The starting design is an antibody Fv against the lipoyl-binding domain of probable glycine cleavage system H protein 1 from Sulfolobus acidocaldarius. All structures and binding outcomes here are computed, not measured.

Target sequence: IATVGITDYAQKKLKDIVGIELPQVGREVTIGEQVAVVESVKAAADIFSPLSGSVLEVNKELQSSPETINKDPYGRGWIFKLK

Starting design: VH: QVQLVQSGAEVKKPGASVKVSCKGSGYTFTDHAIHWVRQAPGQRLEWIGEIDPRHGIIVYNQKFKGRVTLTVDISASTAYMELSSLRSEDTAVYYCARIIVLPNKLEYLDVWGQGTLVTVSS VL: DVVMTQSPLSLPVTPGEPASISCRSSQSLDDSDGDSYLNWYLQKPGQSPQLLIYGASNRASGVPDRFSGSGSGTDFTLKISRVEAEDVGVYYCMQVFDFPNTFGQGTKVEIK

Structure prediction before any mutation:
Amino acid sequence: IATVGITDYAQKKLKDIVGIELPQVGREVTIGEQVAVVESVKAAADIFSPLSGSVLEVNKELQSSPETINKDPYGRGWIFKLK
Amino acid sequence: QVQLVQSGAEVKKPGASVKVSCKGSGYTFTDHAIHWVRQAPGQRLEWIGEIDPRHGIIVYNQKFKGRVTLTVDISASTAYMELSSLRSEDTAVYYCARIIVLPNKLEYLDVWGQGTLVTVSS
Amino acid sequence: DVVMTQSPLSLPVTPGEPASISCRSSQSLDDSDGDSYLNWYLQKPGQSPQLLIYGASNRASGVPDRFSGSGSGTDFTLKISRVEAEDVGVYYCMQVFDFPNTFGQGTKVEIK
Repeated sequence: IATVGITDYAQKKLKDIVGIELPQVGREVTIGEQVAVVESVKAAADIFSPLSGSVLEVNKELQSSPETINKDPYGRGWIFKLK
Repeated sequence: QVQLVQSGAEVKKPGASVKVSCKGSGYTFTDHAIHWVRQAPGQRLEWIGEIDPRHGIIVYNQKFKGRVTLTVDISASTAYMELSSLRSEDTAVYYCARIIVLPNKLEYLDVWGQGTLVTVSS
Repeated sequence: DVVMTQSPLSLPVTPGEPASISCRSSQSLDDSDGDSYLNWYLQKPGQSPQLLIYGASNRASGVPDRFSGSGSGTDFTLKISRVEAEDVGVYYCMQVFDFPNTFGQGTKVEIK
């Protein structure tokens, strides 16, 4: 099981994160496929899968509190999990 | 030694697409993002976007979003830039470059590919 | 977008004399720790760009000490203490503070 998110470095460069488009649970993805979109005050960034697998779980808290990625990118700011 | 080697020159007609490859060697490909930059004849360098295979992030210059697609093939240590709906103003040399990010977050493009000339003419 | 403005755009120089290139940004390139996200590149004729200076003032590995960078905030300078024939080309500043990353217009340095 792999947990995918962005680093502290990346969230700082993107500035305030104001929205996210999460993948559907159960979606099959391949390496390099766009899986999520993070929206910041400065840019929209595509998140692609670093591995092939199935989306096991998504962090639904990010839909109402996307700034959690800025505040805790390595903990509560995770985006999706793959198997 | 660290090296980025790009695919050869392309001649395209307006409305076509082009896909430029950038093969990395001499380092662990997934440890560093690849940036794409172009230079039209006599013009300044223009940043297209970046793809970070380590963190799974692609960021596009908004000017190109919708026409450009960045991808990687990790098993081949190769990054790709595809530009669609080509116009004559897309005639340029396209570069890939590796980013270095330091612990203090300063960053720079340390190794550049040799460039790929894309010519768009009718 | 952060606008980067270089001056001069053309700089003819006699070999052995100093050269100075200015780069200004439309907004500060400094983070809260005071680091400046400004890099300098040289593109020699027919070549890819090569890194000279990162973080406003740090010479990249292998870059001769006649090259130095300075400045912070919105004003940055690249200096060459003694121009040599191999230094001809176009010098670019690049900001990596904000998306999209942007370059200056370039300064063409040539021997007169």

Numbering runs sequentially along each chain, without an antibody numbering scheme. Binder residues are labelled VH or VL.

CDR-H2 lies along a target strand, with backbone hydrogen bonds from VH Gly56 to target Phe48 and from VH Ile58 to target Asp46. Nearby, VH His55 rests on target Thr7, and VH Ile57 on target Ile6 and Ile47. CDR-H3 faces a helix, where VH Val101 touches target Tyr9, and VH Glu107 hydrogen-bonds to that tyrosine and pairs with target Lys13. From CDR-L3, VL Phe99 covers target Lys13, Leu14 and Ala43, while VL Asp98 forms a salt bridge with target Lys42.

Each mutant is built on the parent sequence, meaning the best design so far, and compared with it.

## Mutant 1: VL F99S

VL F99S gives a poorer predicted binder. The phenylalanine lies against a nonpolar patch formed by target Leu14, Ala43 and, presumably, the hydrocarbon stem of Lys13. With serine, the complex cannot be modelled reliably, so there are no new contacts to inspect. A small polar side chain probably leaves that patch uncovered.

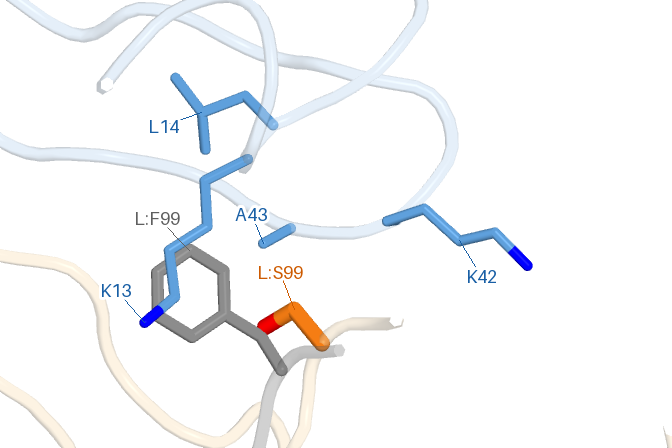
VL F99S beside target Lys13, Leu14, Lys42 and Ala43, with the old side chain in gray, the new one in orange and target residues in blue. In every panel, a dashed line is a polar contact in that particular model; the discussion ignores those that don't recur across predictions.

## Mutant 2: VL F99Q

With VL F99Q, the design is expected to be a weaker binder. Again no dependable binding geometry emerges. Glutamine has much more reach than serine but ends in a polar amide, which suggests that length alone cannot replace the ring's hydrophobic surface. The starting design remains the parent sequence.

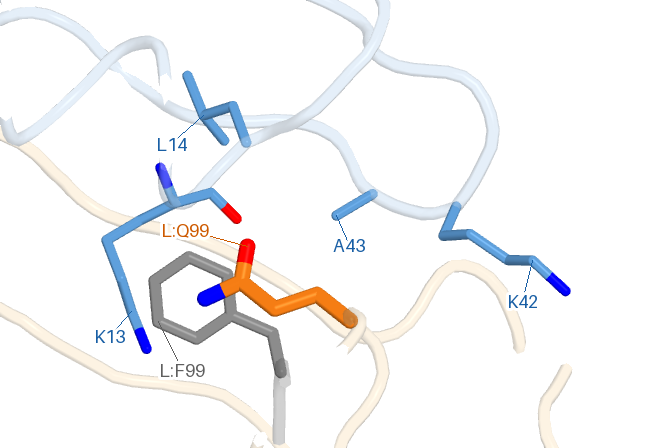
VL F99Q with target Lys13, Leu14, Lys42 and Ala43.

## Mutant 3: VH K105M

The mutation is VH K105M, and the modelled interface improves. The lysine in CDR-H3 has no lasting contact with the target, whereas methionine settles against target Tyr9 and Lys12 on the helix. A flexible, uncharged side chain plausibly suits both an aromatic ring and a lysine stem, and it removes a positive charge near a lysine-rich surface.

Elsewhere, VH His55 gains a hydrogen bond to target Thr7 and contact with target Tyr9, while VH Ile57 leaves target Ile6 and VH Glu107 loses its hydrogen bond to target Tyr9. VH K105M is carried forward.

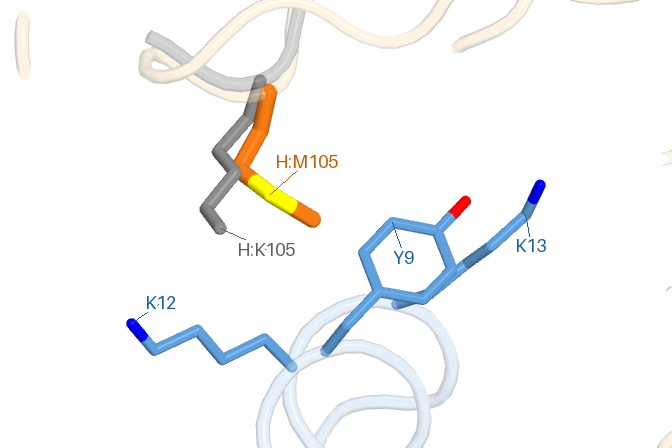
VH K105M near target Tyr9, Lys12 and Lys13, with the old binder superimposed on the new pose.

## Mutant 4: VH I99R

VH I99R makes a poorer predicted binder and is not kept at this stage. The isoleucine in CDR-H3 does not consistently reach the target. Arginine does, lying against target Tyr9 and hydrogen-bonding to it, but it also brings a positive charge close to target Lys13. VH Glu107 regains its hydrogen bond to target Tyr9, and VH His55 loses its bond to target Thr7. In this background, repulsion may outweigh the added contacts.

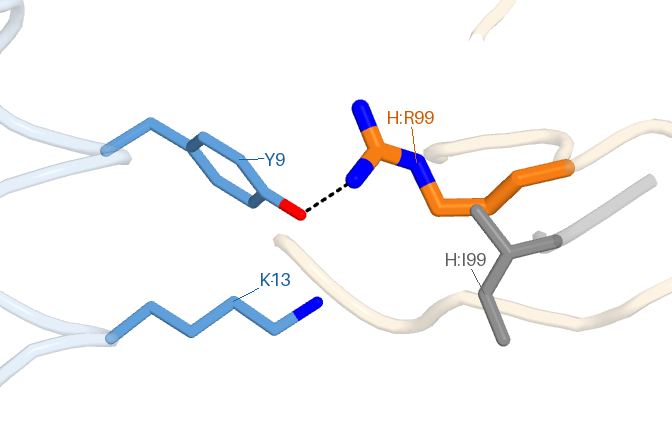
VH I99R with target Tyr9 and Lys13.

## Mutant 5: VH H55Y, I58A, V59Y and E107L

When VH H55Y, I58A, V59Y and E107L are combined, the modelled interface deteriorates sharply. In the parent sequence, VH His55 engages target Thr7 and Tyr9, VH Ile58 touches target Phe48, VH Val59 touches target Ala45, and VH Glu107 pairs with target Lys13. The mutant has no trustworthy placement on the target. Losing the salt bridge is a reasonable suspect, but the effects of these mutations cannot be separated.

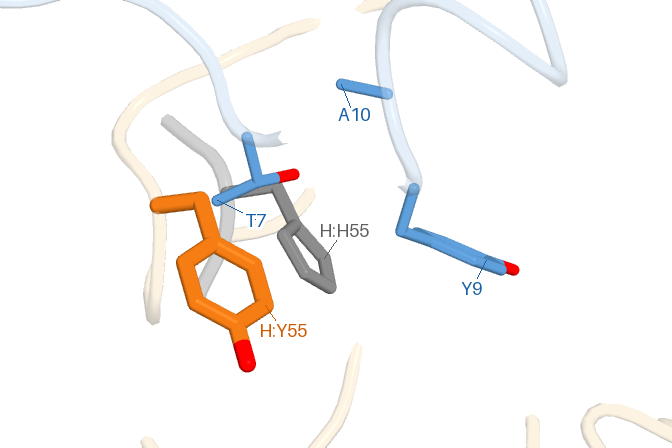
VH H55Y with target Thr7, Tyr9 and Ala10.

## Mutant 6: VH E50R, P53G and I58R with VL F99M

This mutant carries VH E50R, P53G and I58R plus VL F99M, and is expected to be a much weaker binder. No convincing complex is obtained. VH Glu50 forms a salt bridge with target Lys13 in the parent sequence, so arginine could turn attraction into repulsion. VH Pro53 only grazes target Phe48, though glycine might loosen the loop. The packing of VH Ile58 against target Phe48, and of VL Phe99 against target Lys13 and Ala43, is also at stake, so no single mutation can be blamed.

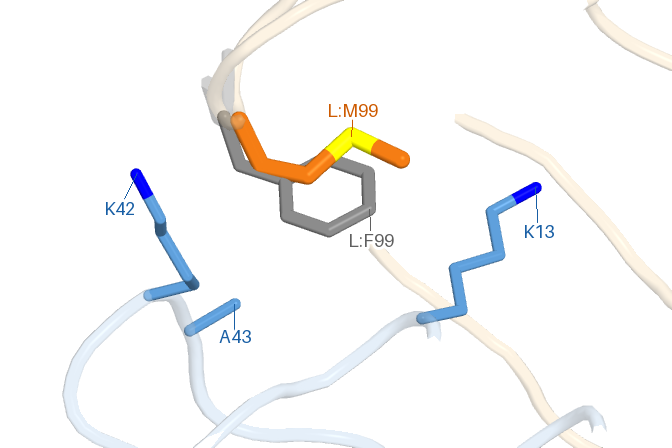
VL F99M overlaid on the parent's pose, with target Lys13, Lys42 and Ala43.

## Mutant 7: VH G56H, I58A and I99R with VL N101Y

Together, VH G56H, I58A and I99R and VL N101Y produce a far better predicted binder. VH His56 keeps the backbone hydrogen bond to target Phe48 and adds a ring that lies against target Phe48 and Pro50. VH Ala58 gives up the isoleucine's contact with that phenylalanine but retains the backbone bond to target Asp46. The strand pairing also lengthens, as VH Tyr60 bonds backbone to backbone with target Ala44. VH Ile57 picks up target Ala45 and VH Val59 reaches target Leu14, although VH His55 loses its hydrogen bond to target Thr7.

At the helix, VL Tyr101 hydrogen-bonds to target Lys13, where the asparagine has no stable contact. VH Arg99 bonds to target Tyr9 and is still close to the charge of target Lys13.

VH I99R is unfavorable alone, and VH I58A also appears in the poorer mutant 5, so the gain can be credited only to the set. One possibility is that histidine takes over the packing on target Phe48 while alanine lets the strands pair more fully. All four mutations enter the parent sequence.

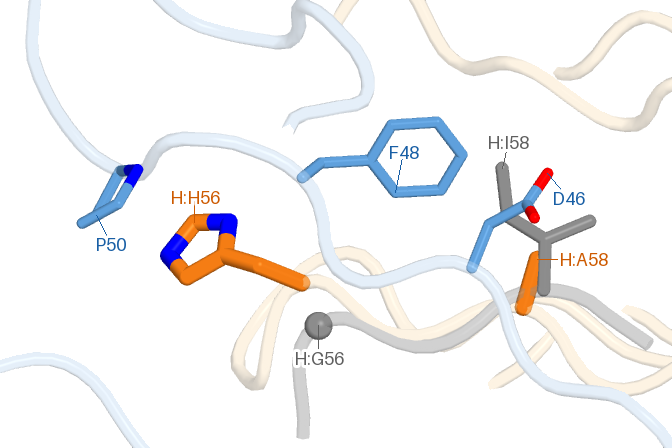
VH I58A and G56H with target Asp46, Phe48 and Pro50.

## Mutant 8: VH E107W

With VH E107W alone, the modelled interface deteriorates greatly. Glutamate supplies a hydrogen bond to target Tyr9 and a salt bridge to target Lys13, while tryptophan merely brushes the lysine. The site appears to need the carboxylate, which may also offset the charge of VH Arg99. This agrees with the suspicion about VH E107L in mutant 5.

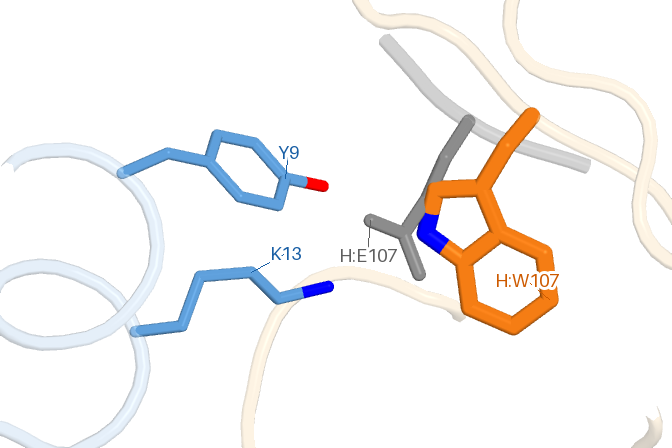
VH E107W with target Tyr9 and Lys13.

## Mutant 9: VH E50R, H55Y, H56I and I57Y

Changing CDR-H2 with VH E50R, H55Y, H56I and I57Y yields a far poorer predicted binder. The original residues provide, respectively, the salt bridge to target Lys13 and the packing against target Thr7, Phe48 and Pro50, and Ala45 and Ile47. The mutant cannot be positioned with any certainty. Charge reversal and crowding along the strand are both plausible causes, and neither is isolated.

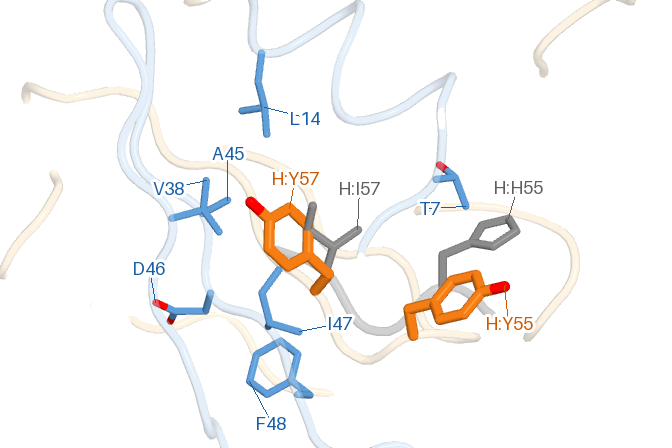
VH I57Y and H55Y overlaid on the parent's pose, with target residues including Thr7, Ala45, Ile47 and Phe48.

## Mutant 10: VL F99L

The VL F99L mutant is expected to be a stronger binder. In the current parent sequence, phenylalanine touches target Lys13, Leu14, Lys42 and Ala43. Leucine keeps only target Lys13 and Leu14. Meanwhile, VH Met105 regains contact with target Lys12, and VL Asp98 loses a salt bridge to target Lys15.

The contacts alone do not explain the gain. Taken with serine and glutamine, the result suggests that this position favors a hydrophobic side chain but does not require a ring. VL F99L is carried forward.

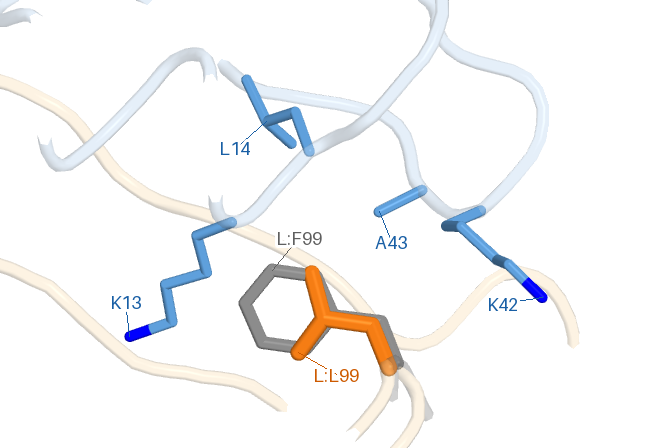
VL F99L with target Lys13, Leu14, Lys42 and Ala43.

## Mutant 11: VH E50W

VH E50W is a much poorer predicted binder. It replaces a salt-bridge partner of target Lys13 with a large neutral ring, and no reliable arrangement of the complex results. Lost charge, added bulk or both could be responsible. The combinations containing VH E50R fit the same preference for glutamate.

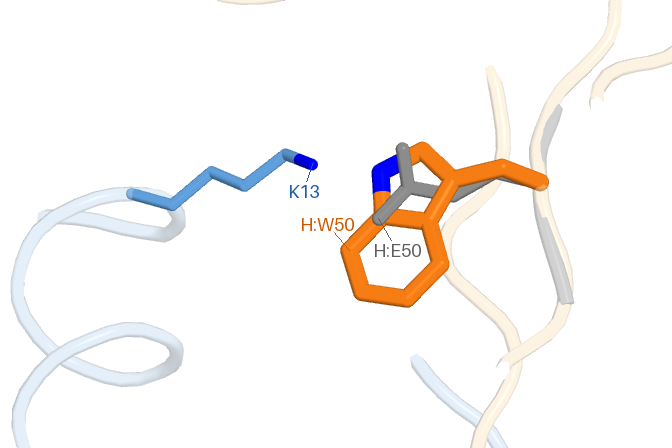
VH E50W overlaid on the parent's pose, beside target Lys13.

## Mutant 12: VH A58Y

After VH A58Y, the design is expected to be a far weaker binder. Tyrosine preserves the backbone bond to target Asp46, adds another hydrogen bond to it, and rests against target Asp46 and Phe48. Further along, VH Tyr60 gains packing against target Ala44. Target Lys42 changes partners, losing its packing and salt bridge with VL Asp98 while gaining a backbone bond to VH Gln62 and a salt bridge to VL Asp1.

The local contacts look favorable and do not account for the drop. The large ring may shift the strand pairing at a cost to the fit of CDR-L3. Alanine stays.

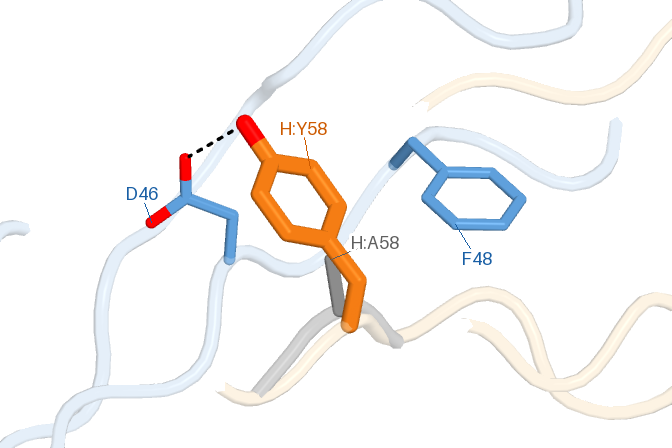
VH A58Y with target Asp46 and Phe48.

## Mutant 13: VH D52I

VH D52I causes the modelled interface to deteriorate severely. The aspartate makes only glancing contact with target Phe48. Isoleucine touches target Val41 instead, with the antibody sitting differently on the target. The aspartate may help shape CDR-H2, as short polar side chains often do by bonding to nearby backbone.

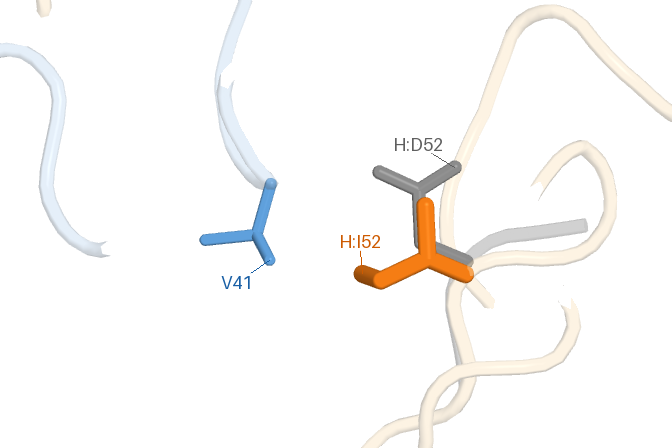
VH D52I near target Val41, with the old binder superimposed on the new pose.

## Mutant 14: VH I57T, R99K and V101L with VL D98S

Combining VH I57T, R99K and V101L with VL D98S gives a far poorer predicted binder, with no well-defined complex. Threonine adds polarity where VH Ile57 meets target Ala45 and Ile47, and serine removes the charge that pairs VL Asp98 with target Lys42. VH Lys99 would remain positive near target Lys13, and VH Leu101 would need more room beside target Tyr9. Any of these could contribute.

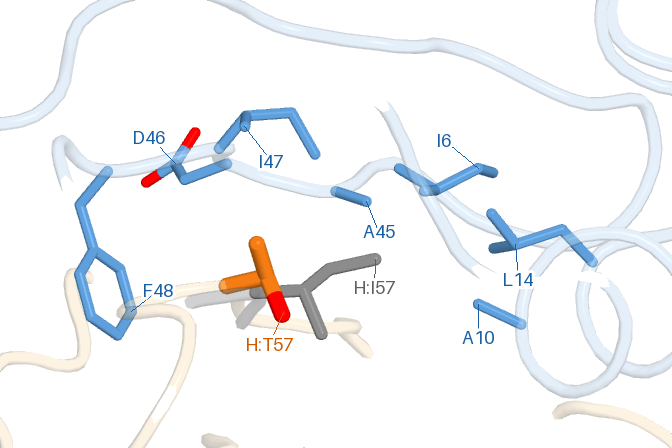
VH I57T overlaid on the parent's pose, with target residues including Ile6, Leu14, Ala45 and Ile47.

## Mutant 15: VH D52S

With VH D52S, a much weaker binder is expected. Its position on the target is uncertain, and losing the aspartate's marginal contact with target Phe48 hardly explains that. Since both a small polar and a hydrophobic replacement fare badly, the carboxylate itself probably matters, perhaps for loop shape or local charge balance.

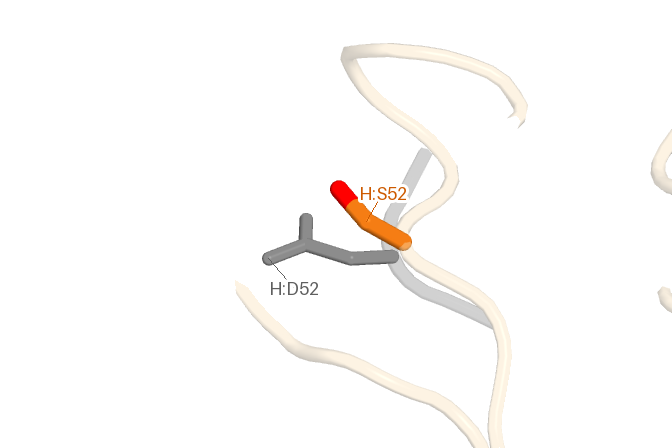
VH D52S overlaid on the parent's pose, with no target residue near enough to be drawn.

## The resulting design and what the predictions favor

The best design overall is mutant 10, a far better predicted binder than the start, with a confidently modelled interface. It carries VH G56H, I58A, I99R and K105M, and VL F99L and N101Y.

Final design: VH: QVQLVQSGAEVKKPGASVKVSCKGSGYTFTDHAIHWVRQAPGQRLEWIGEIDPRHHIAVYNQKFKGRVTLTVDISASTAYMELSSLRSEDTAVYYCARRIVLPNMLEYLDVWGQGTLVTVSS VL: DVVMTQSPLSLPVTPGEPASISCRSSQSLDDSDGDSYLNWYLQKPGQSPQLLIYGASNRASGVPDRFSGSGSGTDFTLKISRVEAEDVGVYYCMQVFDLPYTFGQGTKVEIK

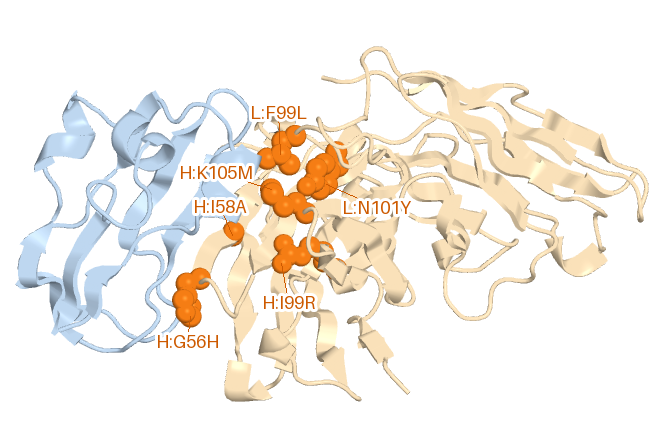
The whole final complex, with the target in pale blue, the binder in pale orange and side chains that differ from the start as orange spheres.

Along the target strand, the predictions favor backbone pairing of VH His56, Ala58 and Tyr60 with target Phe48, Asp46 and Ala44. The best arrangement has a ring at VH 56, a hydrophobic residue at VH 57 and a small one at VH 58, although much of that evidence comes from combined mutations.

At the helix, they favor acidic VH Glu50 and Glu107 around target Lys13, with VL Tyr101 alongside. Nonpolar side chains cover the neighboring surface: VH Val101 and Met105 at target Tyr9, and VL Leu99 at target Lys13 and Leu14. Salt bridges from VL Asp98 to target Lys42 and from VH Lys65 to target Glu39 extend the interface.

The predictions disfavor replacing VH Glu50 or Glu107, putting a polar residue at VL 99, or placing a bulky aromatic at VH 58. They also favor keeping VH Asp52 despite its minimal contact, and support VH Arg99 only in the company of the mutations it arrives with.